Interviewer: The target is an RNP-1 like RNA-binding protein from Pedobacter: MSIKLFVAGLPHNMTEIELLELFSNHVLVHELNIVKEGTRSLCYGFVQVQNQAFAQRAIDALNGKLIDNRKLVVRLANEKNPARTY

The starting binder is a nanobody, numbered sequentially: QVQLVESGGGLVQAGGSLRLSCAASGYTSSIYVEGWYRQAPGKERELVAGINIRTGNTYYADSVKGRFTISRDNAKNTVYLQMNSLKPEDTAVYYCAATIKTDRIRLYWGQGTQVTVSS

Co-folded model of the target and the binder:
């Protein structure tokens, strides 16, 4: 049973392989994708990991990390309208 | 398609050592992370150790830190798990797993190898 993470704040040119490598320093990734419109990255995606403990490990390691001067967002994928919680 | 072939399991006394091997073949250029999971009777399958093939970075479950070492031989496309100071609670089926990019990025499994640690 896997846990899905929401990931945002990605550089426009980040590939799924680069995102995989970033997460794979901390957890073994079960599934991963970056959401695109055609070929253009929407700069967010999803990462699935084994369980809640590994999900929290990934959040602790990566949420708020600066990548190309942008803060990475990593959180559980259950929230709706997260932008409304300034 | 990727084939993950495990070997090295068996019966060992507590305090002993075993070395597991996982040979990968097929689309090996598409494998980015390899690791070992284990499943004891009545428990969920848990991550034991992983290695990022491109960077060489490793990570371990807390229960095995200092006792187990994951490593890779790039020439043989083989990942090893050296298991030292084995305890009866390490008894499990050990699975090799690999994260592979095809049409999407997904985790694939080997068939498993039994490790039994007697007291």
């Amino acid at each position: 049973m896997s846990i899905k993470l929401f990931v945002a704040g990605l550089p426009h040119n980040m590939t799924e392989i680069e995102l995989l490598e970033l997460f794979s320093n901390h957890v073994l990734v079960h599934e991963l994708n970056i959401v695109k419109e055609g070929t253009r990255s929407l700069c967010y995606g999803f990462v699935q990991v084994q369980n809640q403990a590994f999900a929290q490990r990934a959040i602790d390691a990566l949420n708020g990390k600066l990548i190309d001067n942008r803060k990475l967002v990593v959180r559980l994928a259950n929230e709706k309208n997260p932008a409304r919680t300034y | 398609q990727v084939q993950l072939v495990e070997s090295g399991g068996g019966l060992v006394q507590a305090g002993g050592s075993l070395r597991l091997s996982c040979a990968a073949s097929g689309y090996t250029s598409s494998i980015y992370v390899e690791g070992w999971y284990r499943q004891a009777p009545g428990k969920e399958r848990e991550l034991v150790a992983g290695i990022n093939i491109r960077t060489g970075n490793t990570y371990y479950a807390d229960s095995v830190k200092g006792r187990f070492t994951i490593s890779r031989d790039n020439a043989k496309n083989t990942v090893y798990l050296q298991m030292n100071s084995l305890k009866p609670e390490d008894t499990a089926v050990y699975y090799c797993a690999a994260t592979i990019k095809t049409d999407r990025i997904r985790l694939y499994w080997g068939q498993g190898t039994q490790v039994t640690v007697s007291s």

Where do they meet?

Designer: The site spans the target's helical residues Glu16, Ile17, Leu20, Glu21 and Ser24, the loop from Asn25 to Val29, and a strand from His30 to Leu32, plus Gln50 and Phe54. All three binder CDRs and some framework residues take part. Every structure and outcome here is computed, and none is measured.

Interviewer: Does N57H, in CDR2, favour or disfavour binding?

Designer: Neither, by prediction. Histidine touches and hydrogen-bonds to target Asn25 just as asparagine does, so the starting design remains the current lead.

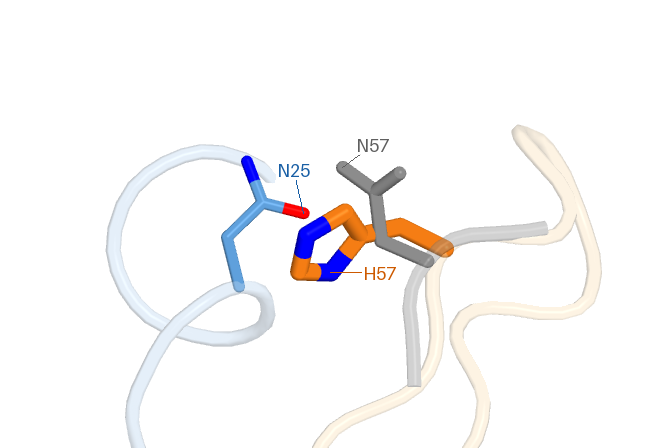
N57H beside target Asn25, with the old side chain gray, the new one orange and target residues blue. The close-ups each come from a single predicted structure, whose polar contacts are dashed; the description keeps to bonds found in a majority of the models.

Interviewer: How would you describe the impact of Y59F, also in CDR2?

Designer: Positive, most likely, and this variant becomes the current lead. Phenylalanine still lies along the target loop from Asn25 to Leu28, but gives up tyrosine's hydrogen bonds to the Val27 and Leu28 backbone. The ring seems to be what matters, and the hydroxyl may not repay the cost of leaving water.

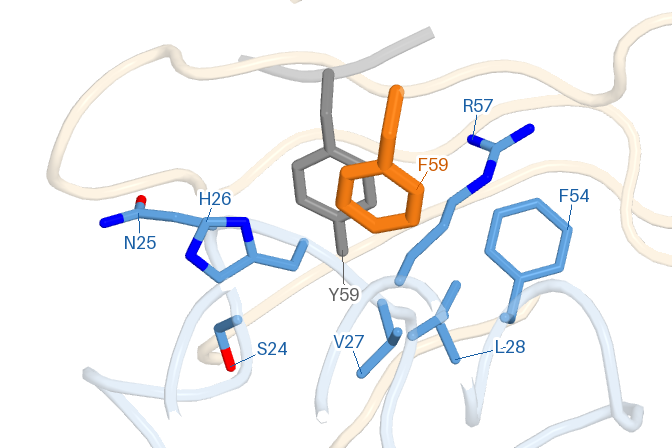
Y59F with the target's Ser24 to Leu28, Phe54 and Arg57.

Interviewer: Does T99L, in CDR3, tighten or loosen the modelled complex?

Designer: It loosens it greatly. Threonine touches target Leu20 and Val29 and hydrogen-bonds to the Val29 backbone. Leucine is bulkier and has no hydroxyl, which may be why this variant cannot be placed reliably.

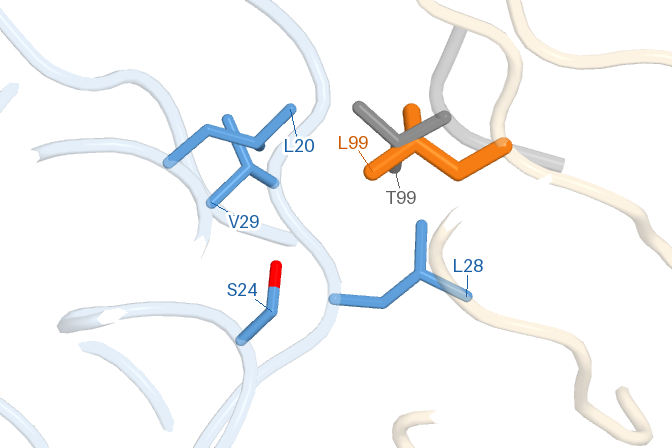
T99L with target Leu20, Ser24, Leu28 and Val29.

Interviewer: Is the R54Y variant, in CDR2, worth pursuing?

Designer: No, it is predicted to bind worse. Arginine forms a salt bridge with target Glu21, while uncharged tyrosine finds no lasting partner. The charge pairing probably earns its place.

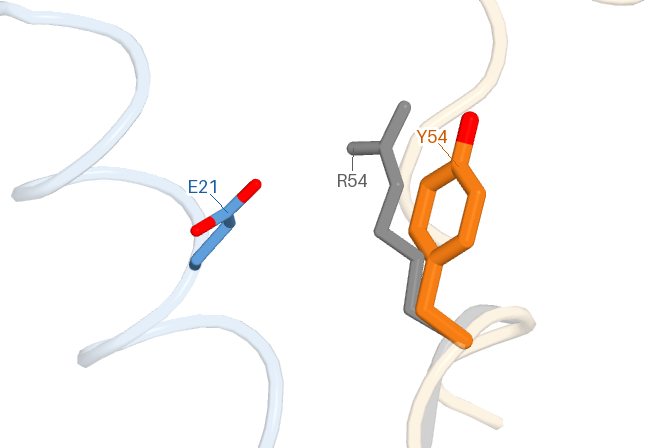
R54Y with target Glu21.

Interviewer: I'm worried F59Q might wreck binding. Should I be?

Designer: Yes, predicted binding worsens sharply. Glutamine hydrogen-bonds to the target's Ser24 backbone, but of the ring's loop contacts keeps only His26. The framework also loses target Gln50, and a new salt bridge from binder Lys101 to target Glu16 doesn't compensate. This loop appears to need a broad aromatic surface.

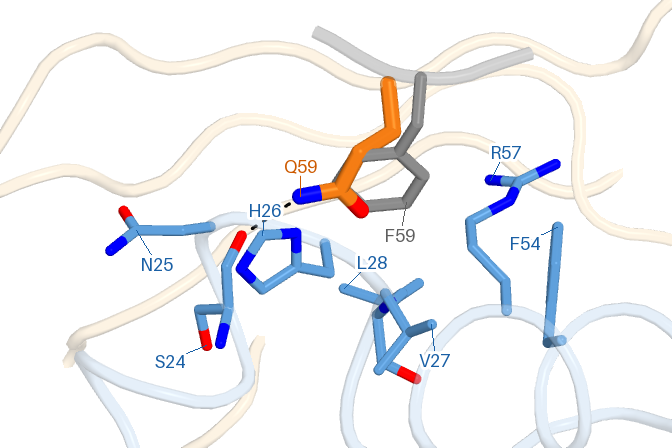
F59Q with the target's Ser24 to Leu28, Phe54 and Arg57.

Interviewer: Is it true that E34L, in CDR1, leaves binding unaffected?

Designer: No, predicted binding drops. Glutamate and leucine each only graze target Leu28, so the contacts don't explain it.

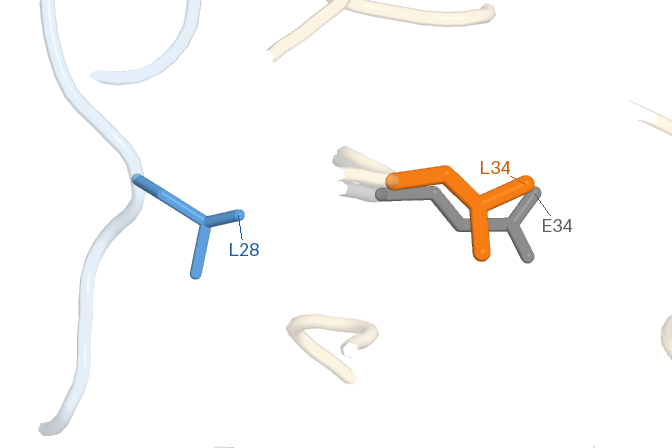
E34L with target Leu28.

Interviewer: Comment on whether V33G, next door, favours or disfavours binding.

Designer: It strongly favours predicted binding, giving a new current lead. Valine rests against target Ser24 and Leu28, whereas glycine just brushes Leu28. With less contact here, the gain may come from relieving crowding or freeing the backbone.

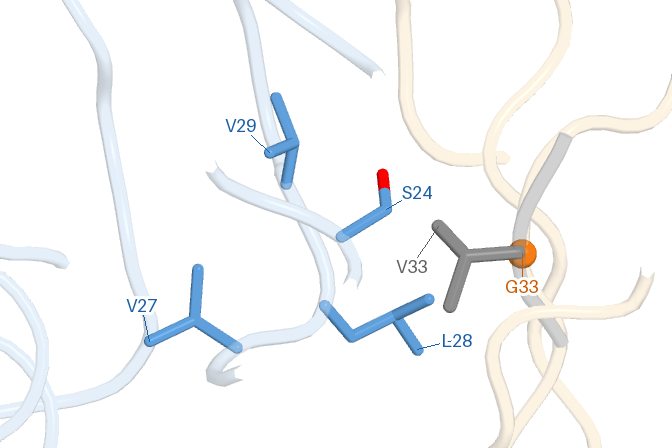
V33G with target Ser24, Val27, Leu28 and Val29.

Interviewer: What impact does N52D have, in CDR2?

Designer: Negligible, most likely, so it isn't kept. Asparagine hydrogen-bonds to target Glu21 and Asn25. Aspartate stays beside Ser24 and bonds to the Asn25 backbone instead, as does binder Asn57, while binder Arg54 loses its salt bridge. The polar network seems to rearrange with no net benefit.

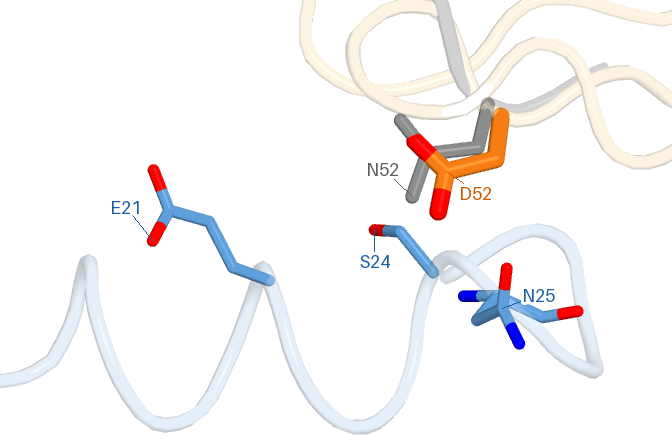
N52D with target Glu21, Ser24 and Asn25.

Interviewer: In the model, does R106K, in CDR3, tighten or loosen the complex?

Designer: Neither, so arginine stays. Both side chains are positive, and both make only glancing contact with target His30.

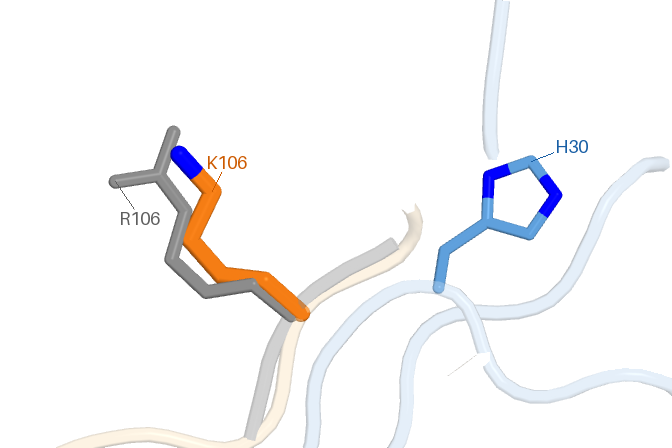
R106K with target His30.

Interviewer: Is A97Y, at the base of CDR3, worth pursuing?

Designer: No, it is predicted to bind far worse. Alanine sits just within reach of target Leu28, and with tyrosine no dependable binding arrangement emerges. There is probably no room for a ring.

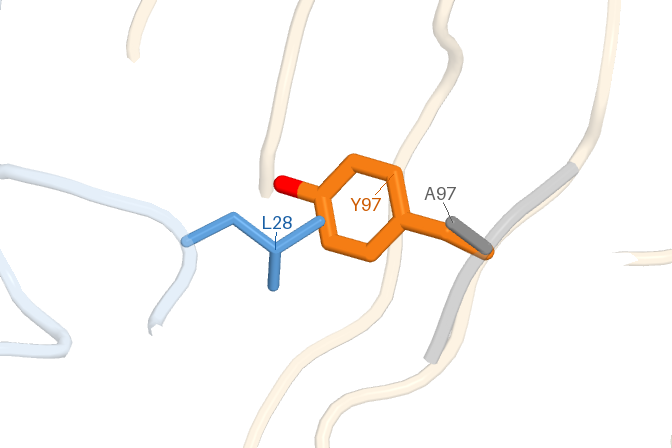
A97Y laid onto the earlier design's pose, with target Leu28.

Interviewer: Should I worry that I53V, in CDR2, might wreck binding?

Designer: No, it is expected to enhance it, and the variant becomes the current lead. Neither side chain holds a contact with the target, but neighbouring binder Asn52 now rests against target Asn25. The smaller residue may help CDR2 settle.

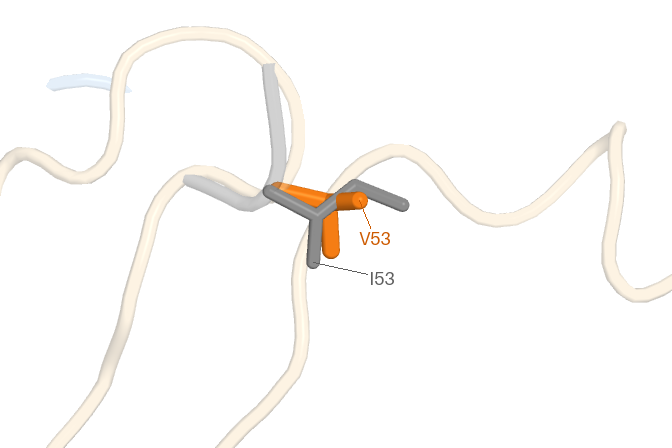
I53V, with no target residue close enough to be drawn.

Interviewer: Would T99A leave binding unaffected?

Designer: No, computed binding falls steeply. Alanine touches target Leu28, but loses threonine's contacts with Leu20 and Val29, including the backbone hydrogen bond. Binder Asn52 and Ile105 lose contacts too. So excess bulk cannot be the only concern at this position.

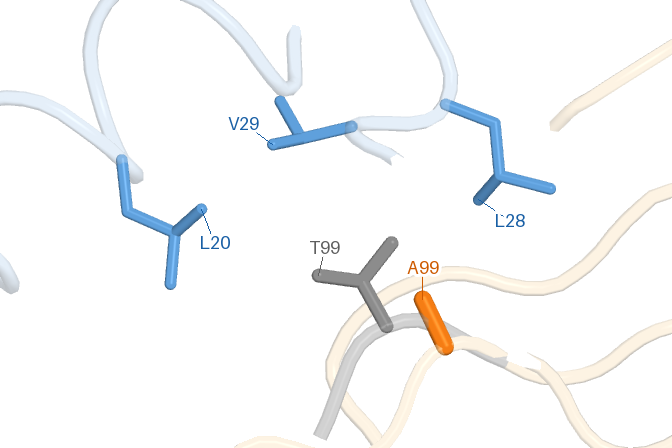
T99A with target Leu20, Leu28 and Val29.

Interviewer: Does I105M, in CDR3, favour or disfavour binding?

Designer: It heavily disfavours it in the model. Isoleucine nestles among target Glu16, Leu20 and Leu32, while methionine shifts to Val29 and Glu31. Binder Leu107 also loses its backbone hydrogen bond with target His30. A flexible, unbranched chain seems to anchor CDR3 poorly.

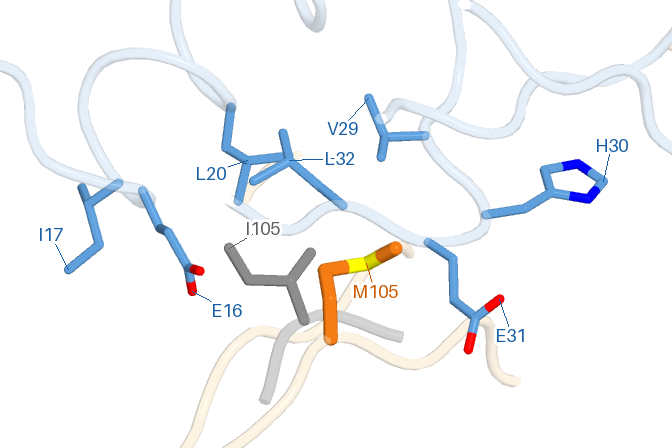
I105M with target Glu16, Ile17, Leu20 and Val29 to Leu32.

Interviewer: How would you describe the impact of Y32L, in CDR1?

Designer: Negative, most likely. Tyrosine covers Ile17 and Leu20 on the target helix, but leucine reaches only Leu20. Binder Asn52 and Phe59 also shed contacts. Spanning this hydrophobic patch probably takes the larger side chain.

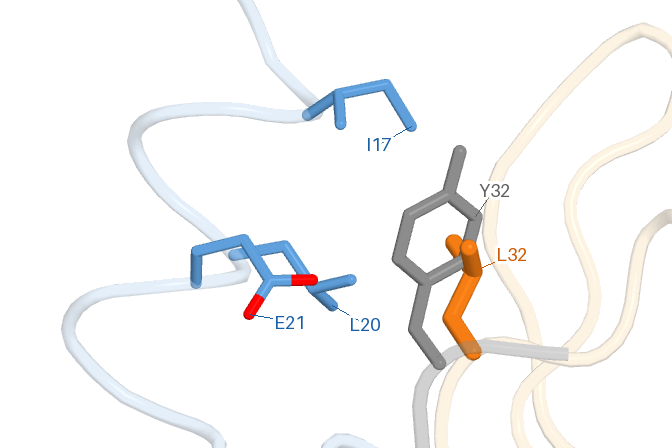
Y32L with target Ile17, Leu20 and Glu21.

Interviewer: Does I105H tighten or loosen the modelled complex?

Designer: It loosens it substantially. Histidine keeps isoleucine's contacts with target Leu20 and Leu32, and even hydrogen-bonds to Glu16. A flat, polar ring presumably fits those leucines less well than a branched hydrocarbon.

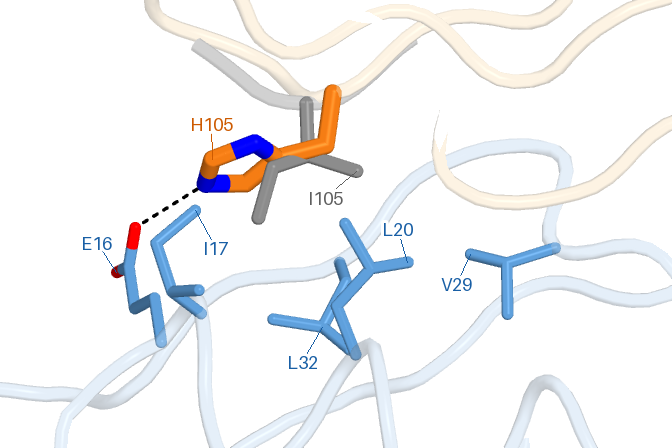
I105H with target Glu16, Ile17, Leu20, Val29 and Leu32.

Interviewer: Is the L107K variant, in CDR3, worth pursuing?

Designer: No, its predicted binding is much worse. Leucine lies against target Leu28 and His30 and pairs with His30 backbone to backbone. Lysine still touches His30 but loses both Leu28 and that pairing, and binder Tyr37 no longer rests on His30. A charge seems ill suited to this hydrophobic spot.

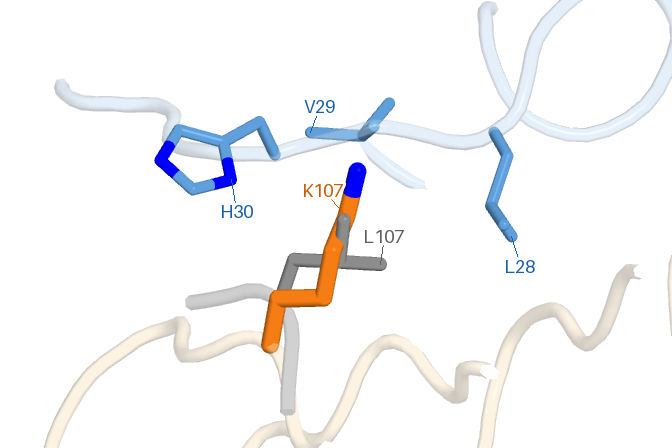
L107K with target Leu28, Val29 and His30.

Interviewer: Could I105L wreck binding?

Designer: It is predicted to worsen it, though less than methionine or histidine. Leucine keeps target Leu20 but trades Glu16 and Leu32 for Val29 and Glu31. Since leucine and isoleucine are isomers, the position of the branch appears to matter.

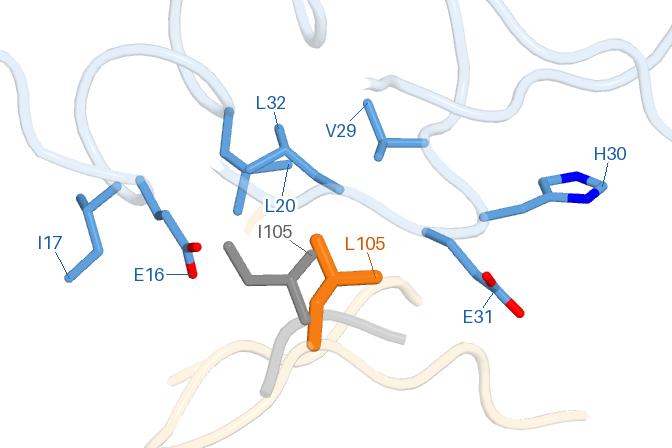
I105L with target Glu16, Ile17, Leu20 and Val29 to Leu32.

Interviewer: Is it true that T99G makes no difference?

Designer: No, expected binding drops a long way. Glycine keeps no stable contact with the target. Binder Tyr32 leaves target Ile17 and takes over the Val29 backbone bond, while framework contacts with Leu28 and His30 fall away. Alongside leucine and alanine, this suggests threonine supplies both a suitable size and a useful hydroxyl.

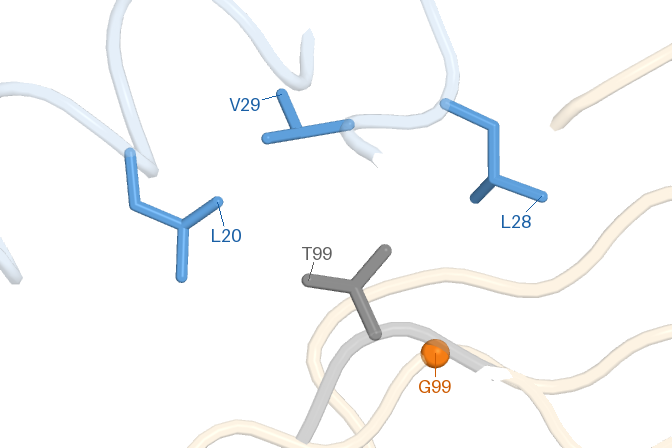
T99G with target Leu20, Leu28 and Val29.

Interviewer: Comment on whether G35A, in CDR1, favours or disfavours binding.

Designer: It strongly disfavours predicted binding. Glycine only skims target Leu28, while alanine presses against it. Binder Leu47 then loses Leu28, and binder Phe59 loses target Phe54. Even a methyl group may wedge the surfaces apart here.

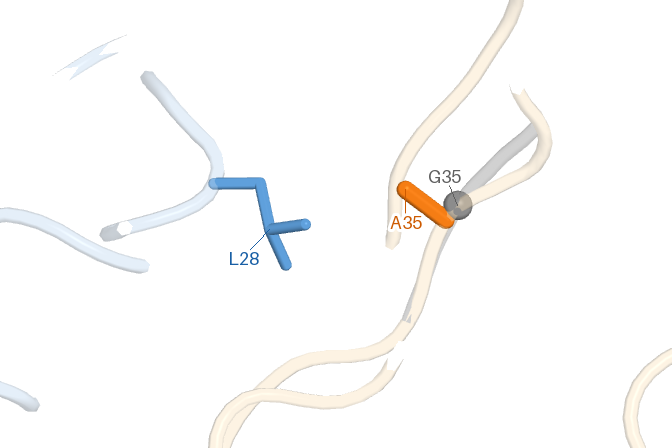
G35A with target Leu28.

Interviewer: Which design comes out best overall?

Designer: The one carrying Y59F, V33G and I53V, which is predicted to bind far better than the start, with a confidently modelled interface: QVQLVESGGGLVQAGGSLRLSCAASGYTSSIYGEGWYRQAPGKERELVAGINVRTGNTFYADSVKGRFTISRDNAKNTVYLQMNSLKPEDTAVYYCAATIKTDRIRLYWGQGTQVTVSS

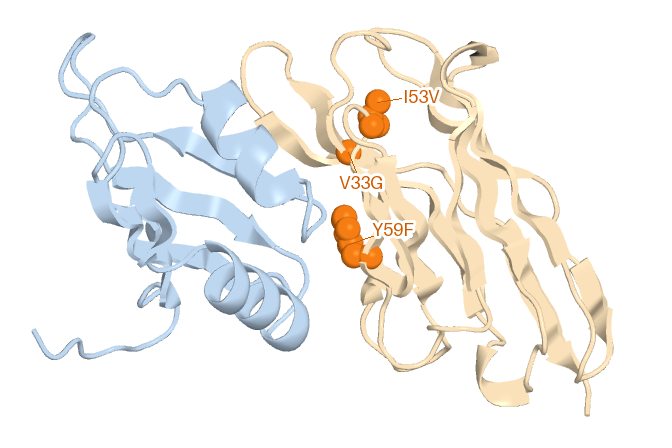
The final complex, with the target pale blue, the binder pale orange and side chains that differ from the start as orange spheres.

Interviewer: So what does this target want from a binder?

Designer: The predictions favour a close hydrophobic fit around target Leu28 and Leu20. Around Leu28, that means phenylalanine at binder position 59 and leucine at 107, supported by framework Tyr37 and Leu47, with room left by glycines at 33 and 35 and alanine at 97. Around Leu20, they favour binder Tyr32, the beta-branched Ile105, and Thr99, which also bonds to the target's Val29 backbone.

Polar residues complete the interface. Binder Arg54 pairs with target Glu21, and Asn52, Thr55 and Asn57 bond to target Asn25. Framework Asp62 pairs with target Arg57, though no variant probes that. Binder positions 52, 57 and 106 tolerate the substitutions tried, while valine is preferred at 53 and glutamate at 34, despite little or no direct contact.

The predictions argue against adding bulk at binder positions 35 and 97, resizing Thr99, reshaping Ile105, removing the charge at 54, or trading hydrophobic contacts for polar ones, even when a new hydrogen bond forms.